Researcher: Which surface does the binder cover on this target, an HMA domain-containing protein from Clostridia?

Target: MSSEFRSWRVGGLDSNASRDHLQNSLQEMRSVNDVKVNISERAVSFSFNPEVVSENFIKHTINTLGYSVQENLTKE

Starting 77-residue minibinder: MIETVIKLIKSAKDEEEAYLLANLFIWALRDEAMKEAEEEEEEENAEEELRKASREVIRMYNYLIDIIIEIFEEREQ

Predicted structure:
Amino acid sequence: MSSEFRSWRVGGLDSNASRDHLQNSLQEMRSVNDVKVNISERAVSFSFNPEVVSENFIKHTINTLGYSVQENLTKE
Amino acid sequence: MIETVIKLIKSAKDEEEAYLLANLFIWALRDEAMKEAEEEEEEENAEEELRKASREVIRMYNYLIDIIIEIFEEREQ
């Protein structure tokens, strides 16, 4: 079973409403799990199955939701 | 059309091609939703339309992923 982790800085996280919107939207995605949005860090983190969805697709989904992926914060 | 994408997914050579087709279709839906929101001249309407479209796009994504998983579980298992 494959699972990868990503953490990204995201522009547009400026309210509890934006945090809830992004977190709930990503949690609904099949193959994306353990979504955490930290508004004080302006960051999102999650796990995903790269056999089902690419990180680029998730990044574009975040963009379509109205947020901008700015910086890769993932510790690898 | 969703039916056309499902036919293409069923004809995919392997799971990678099926996910690529699903992702391309969903990308196009997101792109159209963003264009329609930009055509709204009132910011409040544009934001609401984008949020609504984003939820629908995610539901469609989940639907296509479920279809792909079932098709390839039957072929691989």

Modeller: The site spans two helices and their neighbouring loops. All structures and binding effects here are computed, not measured.

Researcher: How would changing Ile26 to Ala, in the binder's second helix, affect engagement?

Modeller: Predicted engagement stays about the same. Neither version settles into a reliable position on the target, so there are no contacts to compare. The starting design stays.

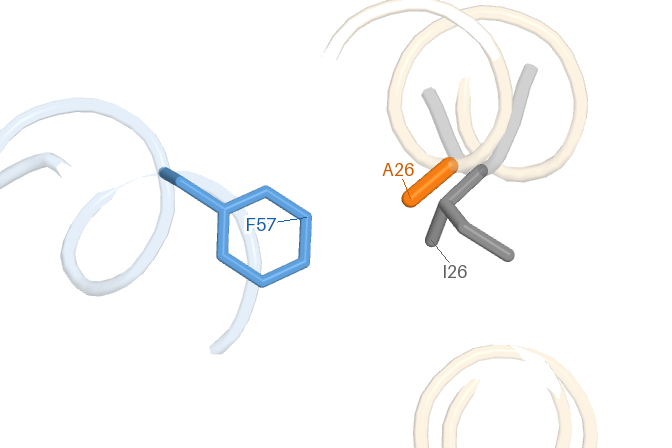
Ile26 to Ala near target Phe57, with the old side chain gray, the new one orange and target residues blue. Dashes in these pictures mark polar contacts in a single prediction; the text goes by what most predictions agree on, which may be fewer bonds.

Researcher: Does a mutant with Asn23 to Val and, in the third helix, Ile58 to His bind more tightly?

Modeller: No, less tightly by prediction. It also lacks a dependable pose, so contacts cannot explain the decline. Both changes are dropped.

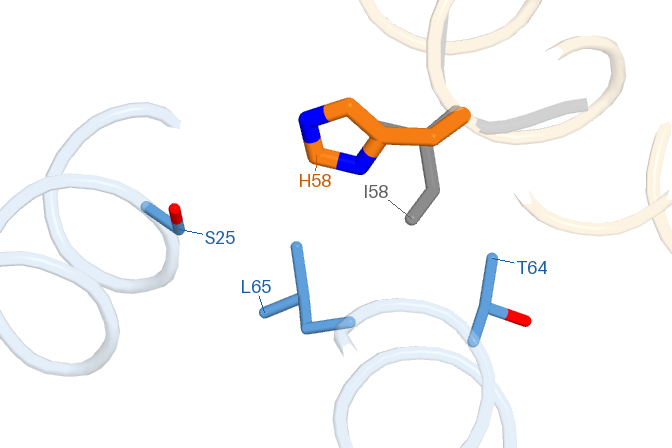
Ile58 to His, with target Ser25, Thr64 and Leu65.

Researcher: Do Arg30 to Asn and Leu50 to Arg make the binder stickier?

Modeller: Yes, it is predicted to be stickier, and becomes the best design so far. A definite pose emerges: Asn30, in the second helix, hydrogen-bonds to target His60, while Arg50, in the third, grazes target Thr64. Neither change can be credited alone.

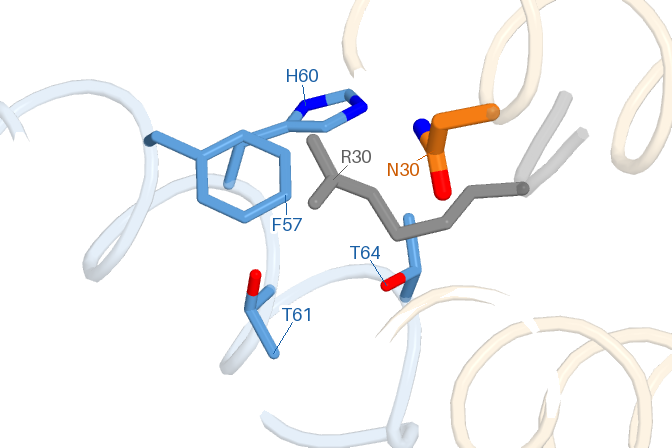
Arg30 to Asn, with target Phe57, His60, Thr61 and Thr64.

Researcher: What is the impact of Trp27 to Tyr, Glu47 to Thr, Arg59 to Asn and Asn62 to Ile?

Modeller: Strongly negative in the prediction, so none is kept. The pose becomes uncertain. Trp27 had rested against target Asn56, Phe57 and His60, and Asn62 had hydrogen-bonded to the backbone of target Glu28 and Arg30, which an isoleucine side chain cannot do. Those are likelier causes than positions 47 and 59, which had little or no contact.

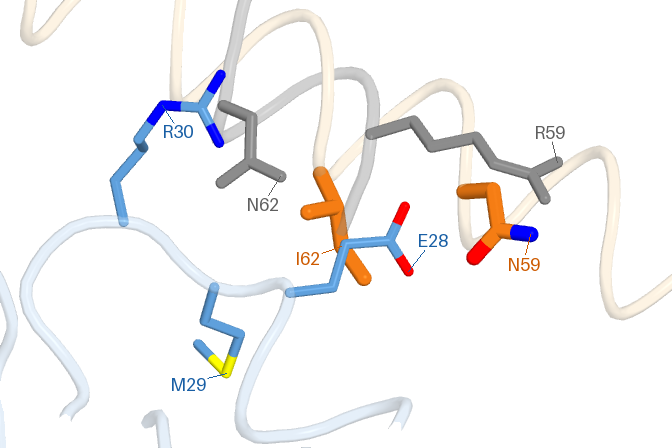
Asn62 to Ile and Arg59 to Asn, with target Glu28, Met29 and Arg30.

Researcher: What is expected from Asp31 to Asn, Val57 to Ala, Arg59 to Lys and Glu76 to Arg?

Modeller: Probably diminished binding, and the mutant is set aside. Asn31 now brushes target His60, but binder positions 57 and 59 lose their light contacts, and 76 still has none. Hydrogen bonds from binder Asn30 and Ser54 disappear while Trp27 gains one, so no single cause stands out.

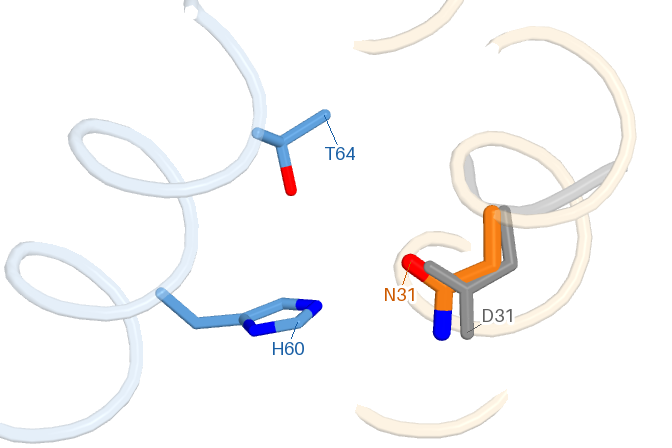
Asp31 to Asn, with target His60 and Thr64.

Researcher: True or false: Tyr19 to Leu with Ile58 to Gln strengthens binding.

Modeller: False; predicted binding gets much weaker, and both are discarded. Tyr19 had leaned on target Val52, and Ile58 on target Glu28, Met29 and Thr61. Now no pose is reliable. Polar glutamine may suit that partly greasy patch poorly, though losing the tyrosine ring could also matter.

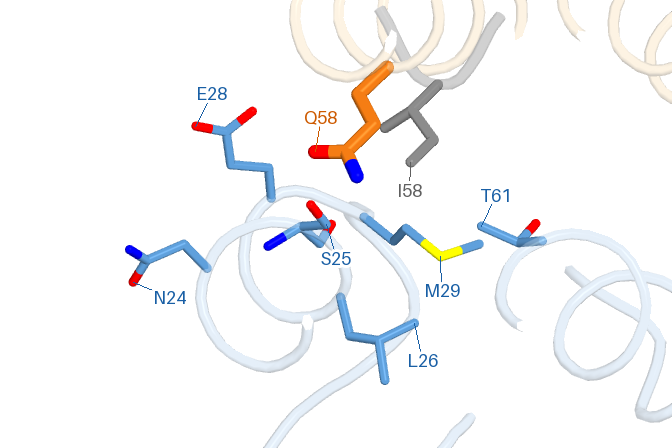
Ile58 to Gln, with target Ser25, Glu28, Met29 and Thr61.

Researcher: How would Arg51 to Asn and Tyr61 to Trp change engagement?

Modeller: They weaken predicted engagement and are not kept. Arg51 lay against target Leu65, which the shorter asparagine only skims. Trp61 touches more of the target, adding Val52 and Phe57 to Val53, and its backbone hydrogen-bond partner switches from Val52 to Arg30. However, binder Ser54 loses hold of target Thr64, so the larger ring may come at a cost elsewhere.

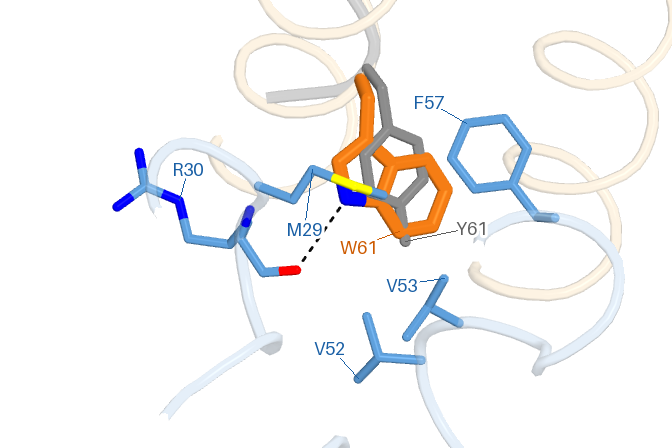
Tyr61 to Trp, with target Arg30, Val52, Val53 and Phe57.

Researcher: Does Ser54 to Asp bind more tightly than the best design so far?

Modeller: No, far less tightly in the model, so serine stays. This third-helix residue hydrogen-bonded to target Thr64 and nestled against it and Leu65. With aspartate, the binder has no settled position. Burying a larger, charged group there is probably costly.

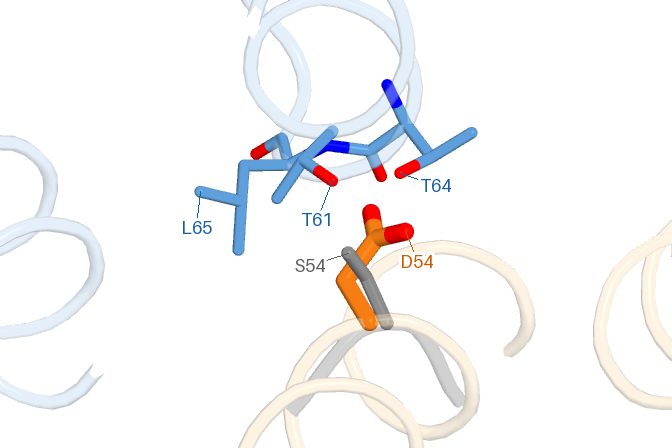
Ser54 to Asp, with target Thr61, Thr64 and Leu65.

Researcher: Does Asn30 to Met make it stickier?

Modeller: Yes, the model makes it stickier, and Met30 is carried forward. It trades the hydrogen bond to target His60 for contact with Phe57, His60, Thr61 and Thr64, while binder Asp31 takes over bonding to His60. A flexible, nonpolar chain apparently fills this helical face well enough to outweigh binder Ser54 losing its contacts.

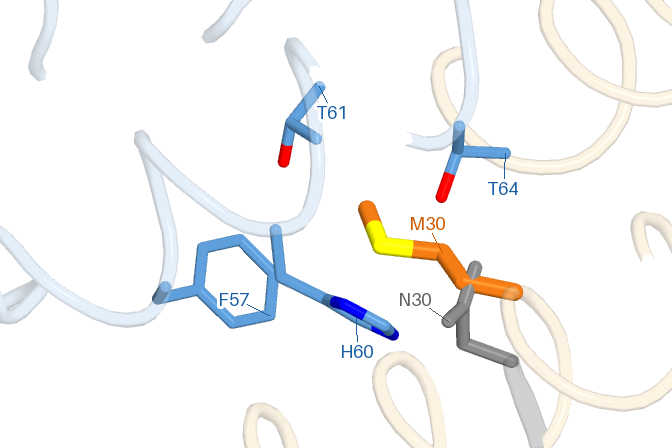
Asn30 to Met, with target Phe57, His60, Thr61 and Thr64.

Researcher: How would you describe the impact of Asn23 to Gln?

Modeller: Strongly positive, by prediction, giving a new best design so far. Asn23 already touched target Phe57 and hydrogen-bonded to the Val52 backbone. Glutamine keeps both, meets target Val53, and bonds to the backbone and side chain of target Ser54. The extra methylene seems to bring the amide within better reach of this loop.

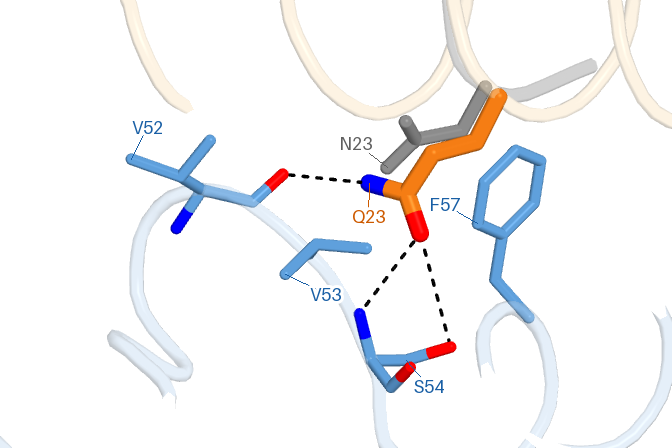
Asn23 to Gln, with target Val52, Val53, Ser54 and Phe57.

Researcher: What is the expected outcome of Tyr63 to Arg?

Modeller: Probably unchanged binding. Neither side chain makes lasting contact with the target from this third-helix position, and tyrosine stays.

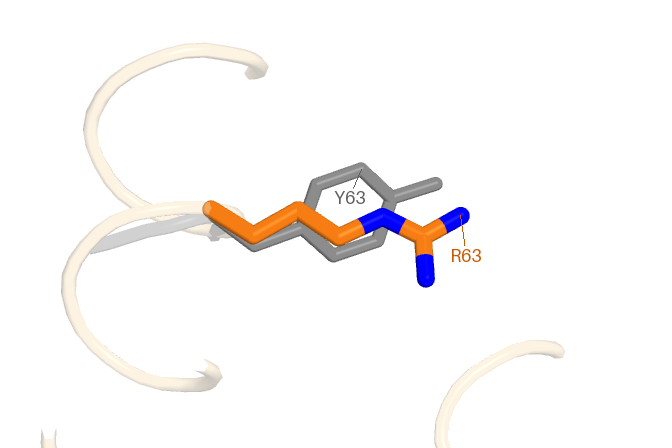
Tyr63 to Arg, with no target residue close enough to draw.

Researcher: True or false: Gln23 to Phe, Ile58 to Met, Arg59 to Gln and Ile65 to Met strengthen binding.

Modeller: False; computed binding is much weaker, and all are dropped. The binder no longer docks reliably. Phenylalanine cannot replace the hydrogen bonds of Gln23, a plausible cause. But the changes also disturb Ile58, against target Ser25 and Thr61, and Ile65, against target Arg30 and Val52. Arg59 had no stable contact.

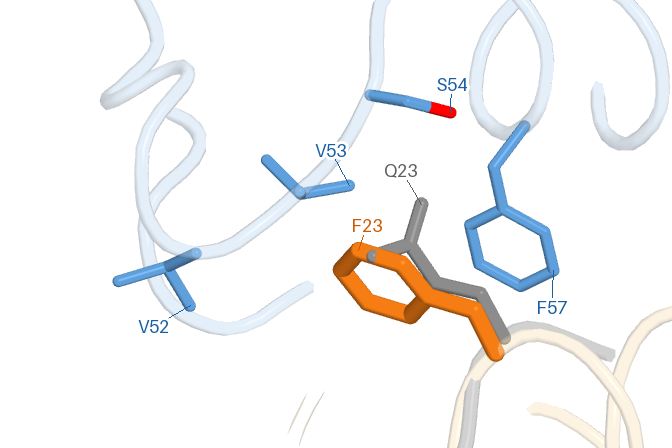
Gln23 to Phe, with target Val52, Val53, Ser54 and Phe57.

Researcher: How would Met34 to Leu, Arg50 to Leu, Arg51 to His and Arg55 to Ala change engagement?

Modeller: They strengthen predicted engagement, and all four are kept. Leu34 touches target Thr64 as methionine did, and Leu50 sits against it where arginine only grazed. His51 keeps contact with target His21, and position 55 remains uninvolved. Binder Ser54 settles against target Thr64 and Leu65, though two hydrogen bonds elsewhere are lost. Snugger packing may explain the gain, but no single change is isolated.

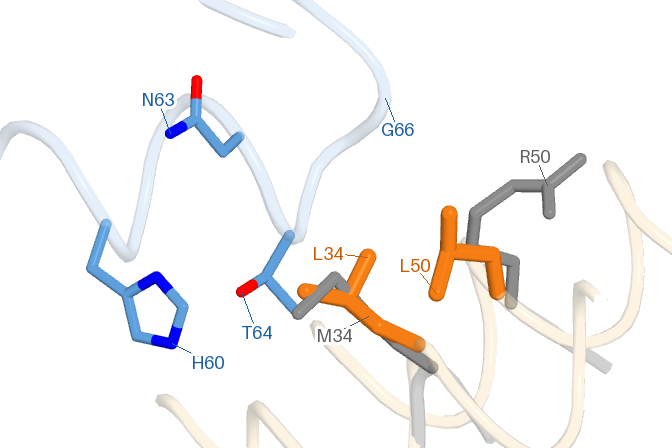
Met34 to Leu and Arg50 to Leu, with target His60, Asn63, Thr64 and Gly66.

Researcher: Does a mutant with Tyr19 to Lys, Trp27 to Phe, Asp31 to Arg and Ile58 to Leu bind more tightly?

Modeller: No, far less tightly as modelled, so it is set aside. The binder shifts. Lys19 bonds to the backbone of target Glu51 and Val52, but Phe27 loses target Asn56, Arg31 gives up the bond to target His60, and Leu58 swaps target Thr61 for Glu28 and Met29. Gln23 also loses its backbone bonds to the loop, which the new contacts apparently cannot offset.

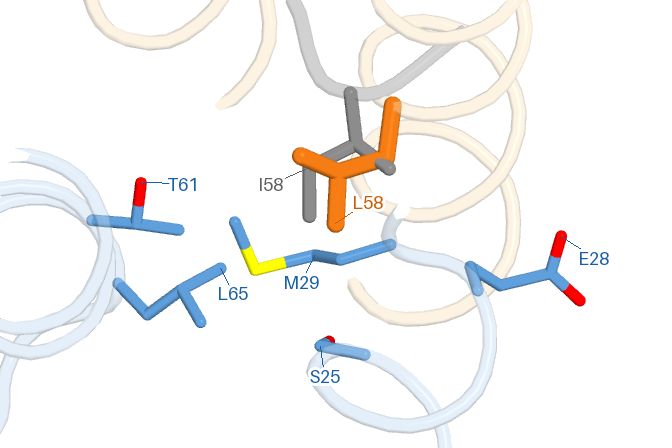
Ile58 to Leu, with target Ser25, Glu28, Met29 and Thr61.

Researcher: Do Gln23 to Met, Ala33 to Gln, Leu34 to Ala and Asn62 to Thr make it stickier?

Modeller: No, it is predicted to be much less sticky, and none is retained. Met23 still lies along the target loop, but without hydrogen bonds. Binder positions 33, 34 and 50 all lose target Thr64. Thr62 preserves the asparagine's contacts, making it a less likely cause.

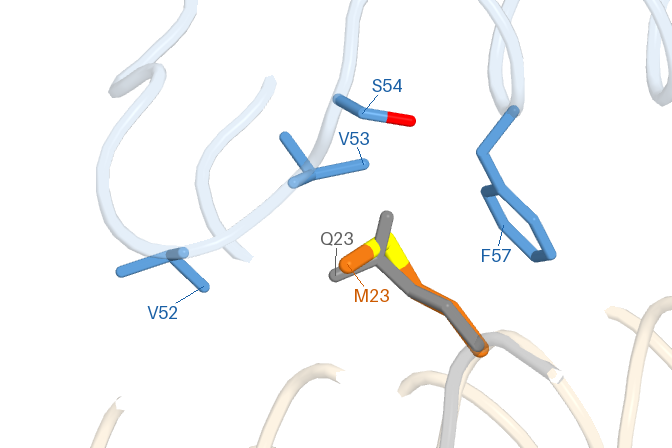
Gln23 to Met, with target Val52, Val53, Ser54 and Phe57.

Researcher: What is the impact of Glu41 to Ala and Leu50 to Arg?

Modeller: Most likely negligible for predicted binding, so neither is adopted. Loop position 41 stays clear of the target. Arg50 exchanges leucine's packing against target Thr64 for hydrogen bonds to the Asn63 and Thr64 backbone and contact with Gly66, seemingly an even trade.

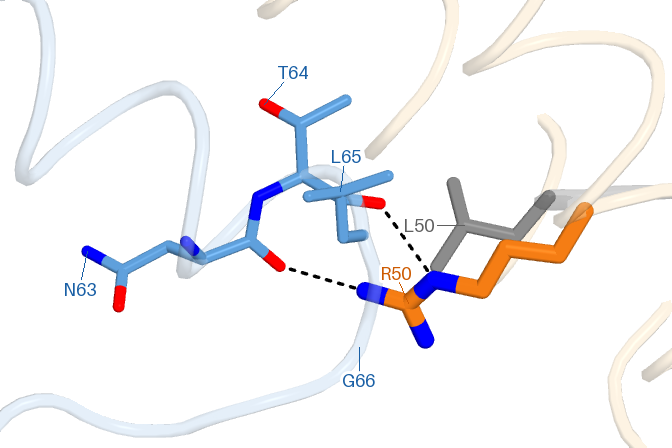
Leu50 to Arg, with target Asn63, Thr64, Leu65 and Gly66.

Researcher: Which design is best overall?

Modeller: The one carrying Gln23, Met30, Leu34, His51 and Ala55, with Leu50 restored. It has a confidently modelled interface and is predicted to bind far better than the start.

Final sequence: MIETVIKLIKSAKDEEEAYLLAQLFIWALMDEALKEAEEEEEEENAEEELHKASAEVIRMYNYLIDIIIEIFEEREQ

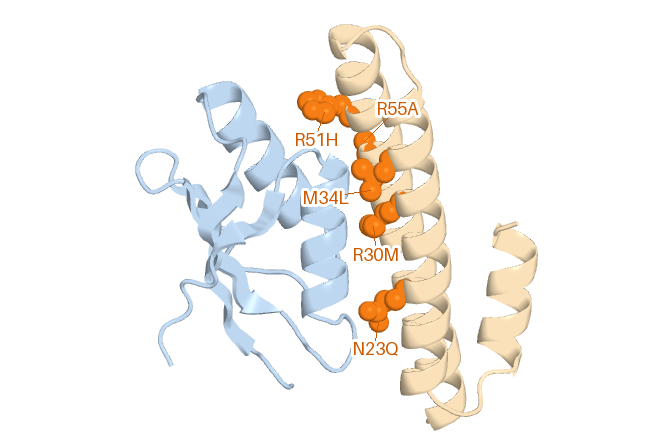
The final complex, with the target pale blue, the binder pale orange and side chains that differ from the start as orange spheres.

Researcher: What does this target want from a binder?

Modeller: The clearest predicted preferences, each from a lone change, are glutamine at binder position 23 to bond with the target's Val52 to Ser54 loop, methionine at 30 to cover the face from Phe57 to Thr64, and small, neutral serine rather than aspartate at 54.

With less certainty, the predictions favor keeping aromatic Tyr19 and Trp27, Asp31 for target His60, and nonpolar Leu34 and Ile58 against the target's helices. Around target Arg30, the binder uses Tyr61 and Ile65 for packing, Asn62 for backbone hydrogen bonds and Asp66 for a salt bridge. Binder positions 41, 50 and 63 look tolerant. Avoid burying charge at 54, and be wary of nonpolar residues at 23 or replacements for Trp27 and Ile58, since every mutant carrying one has weaker predicted binding, though always alongside other changes.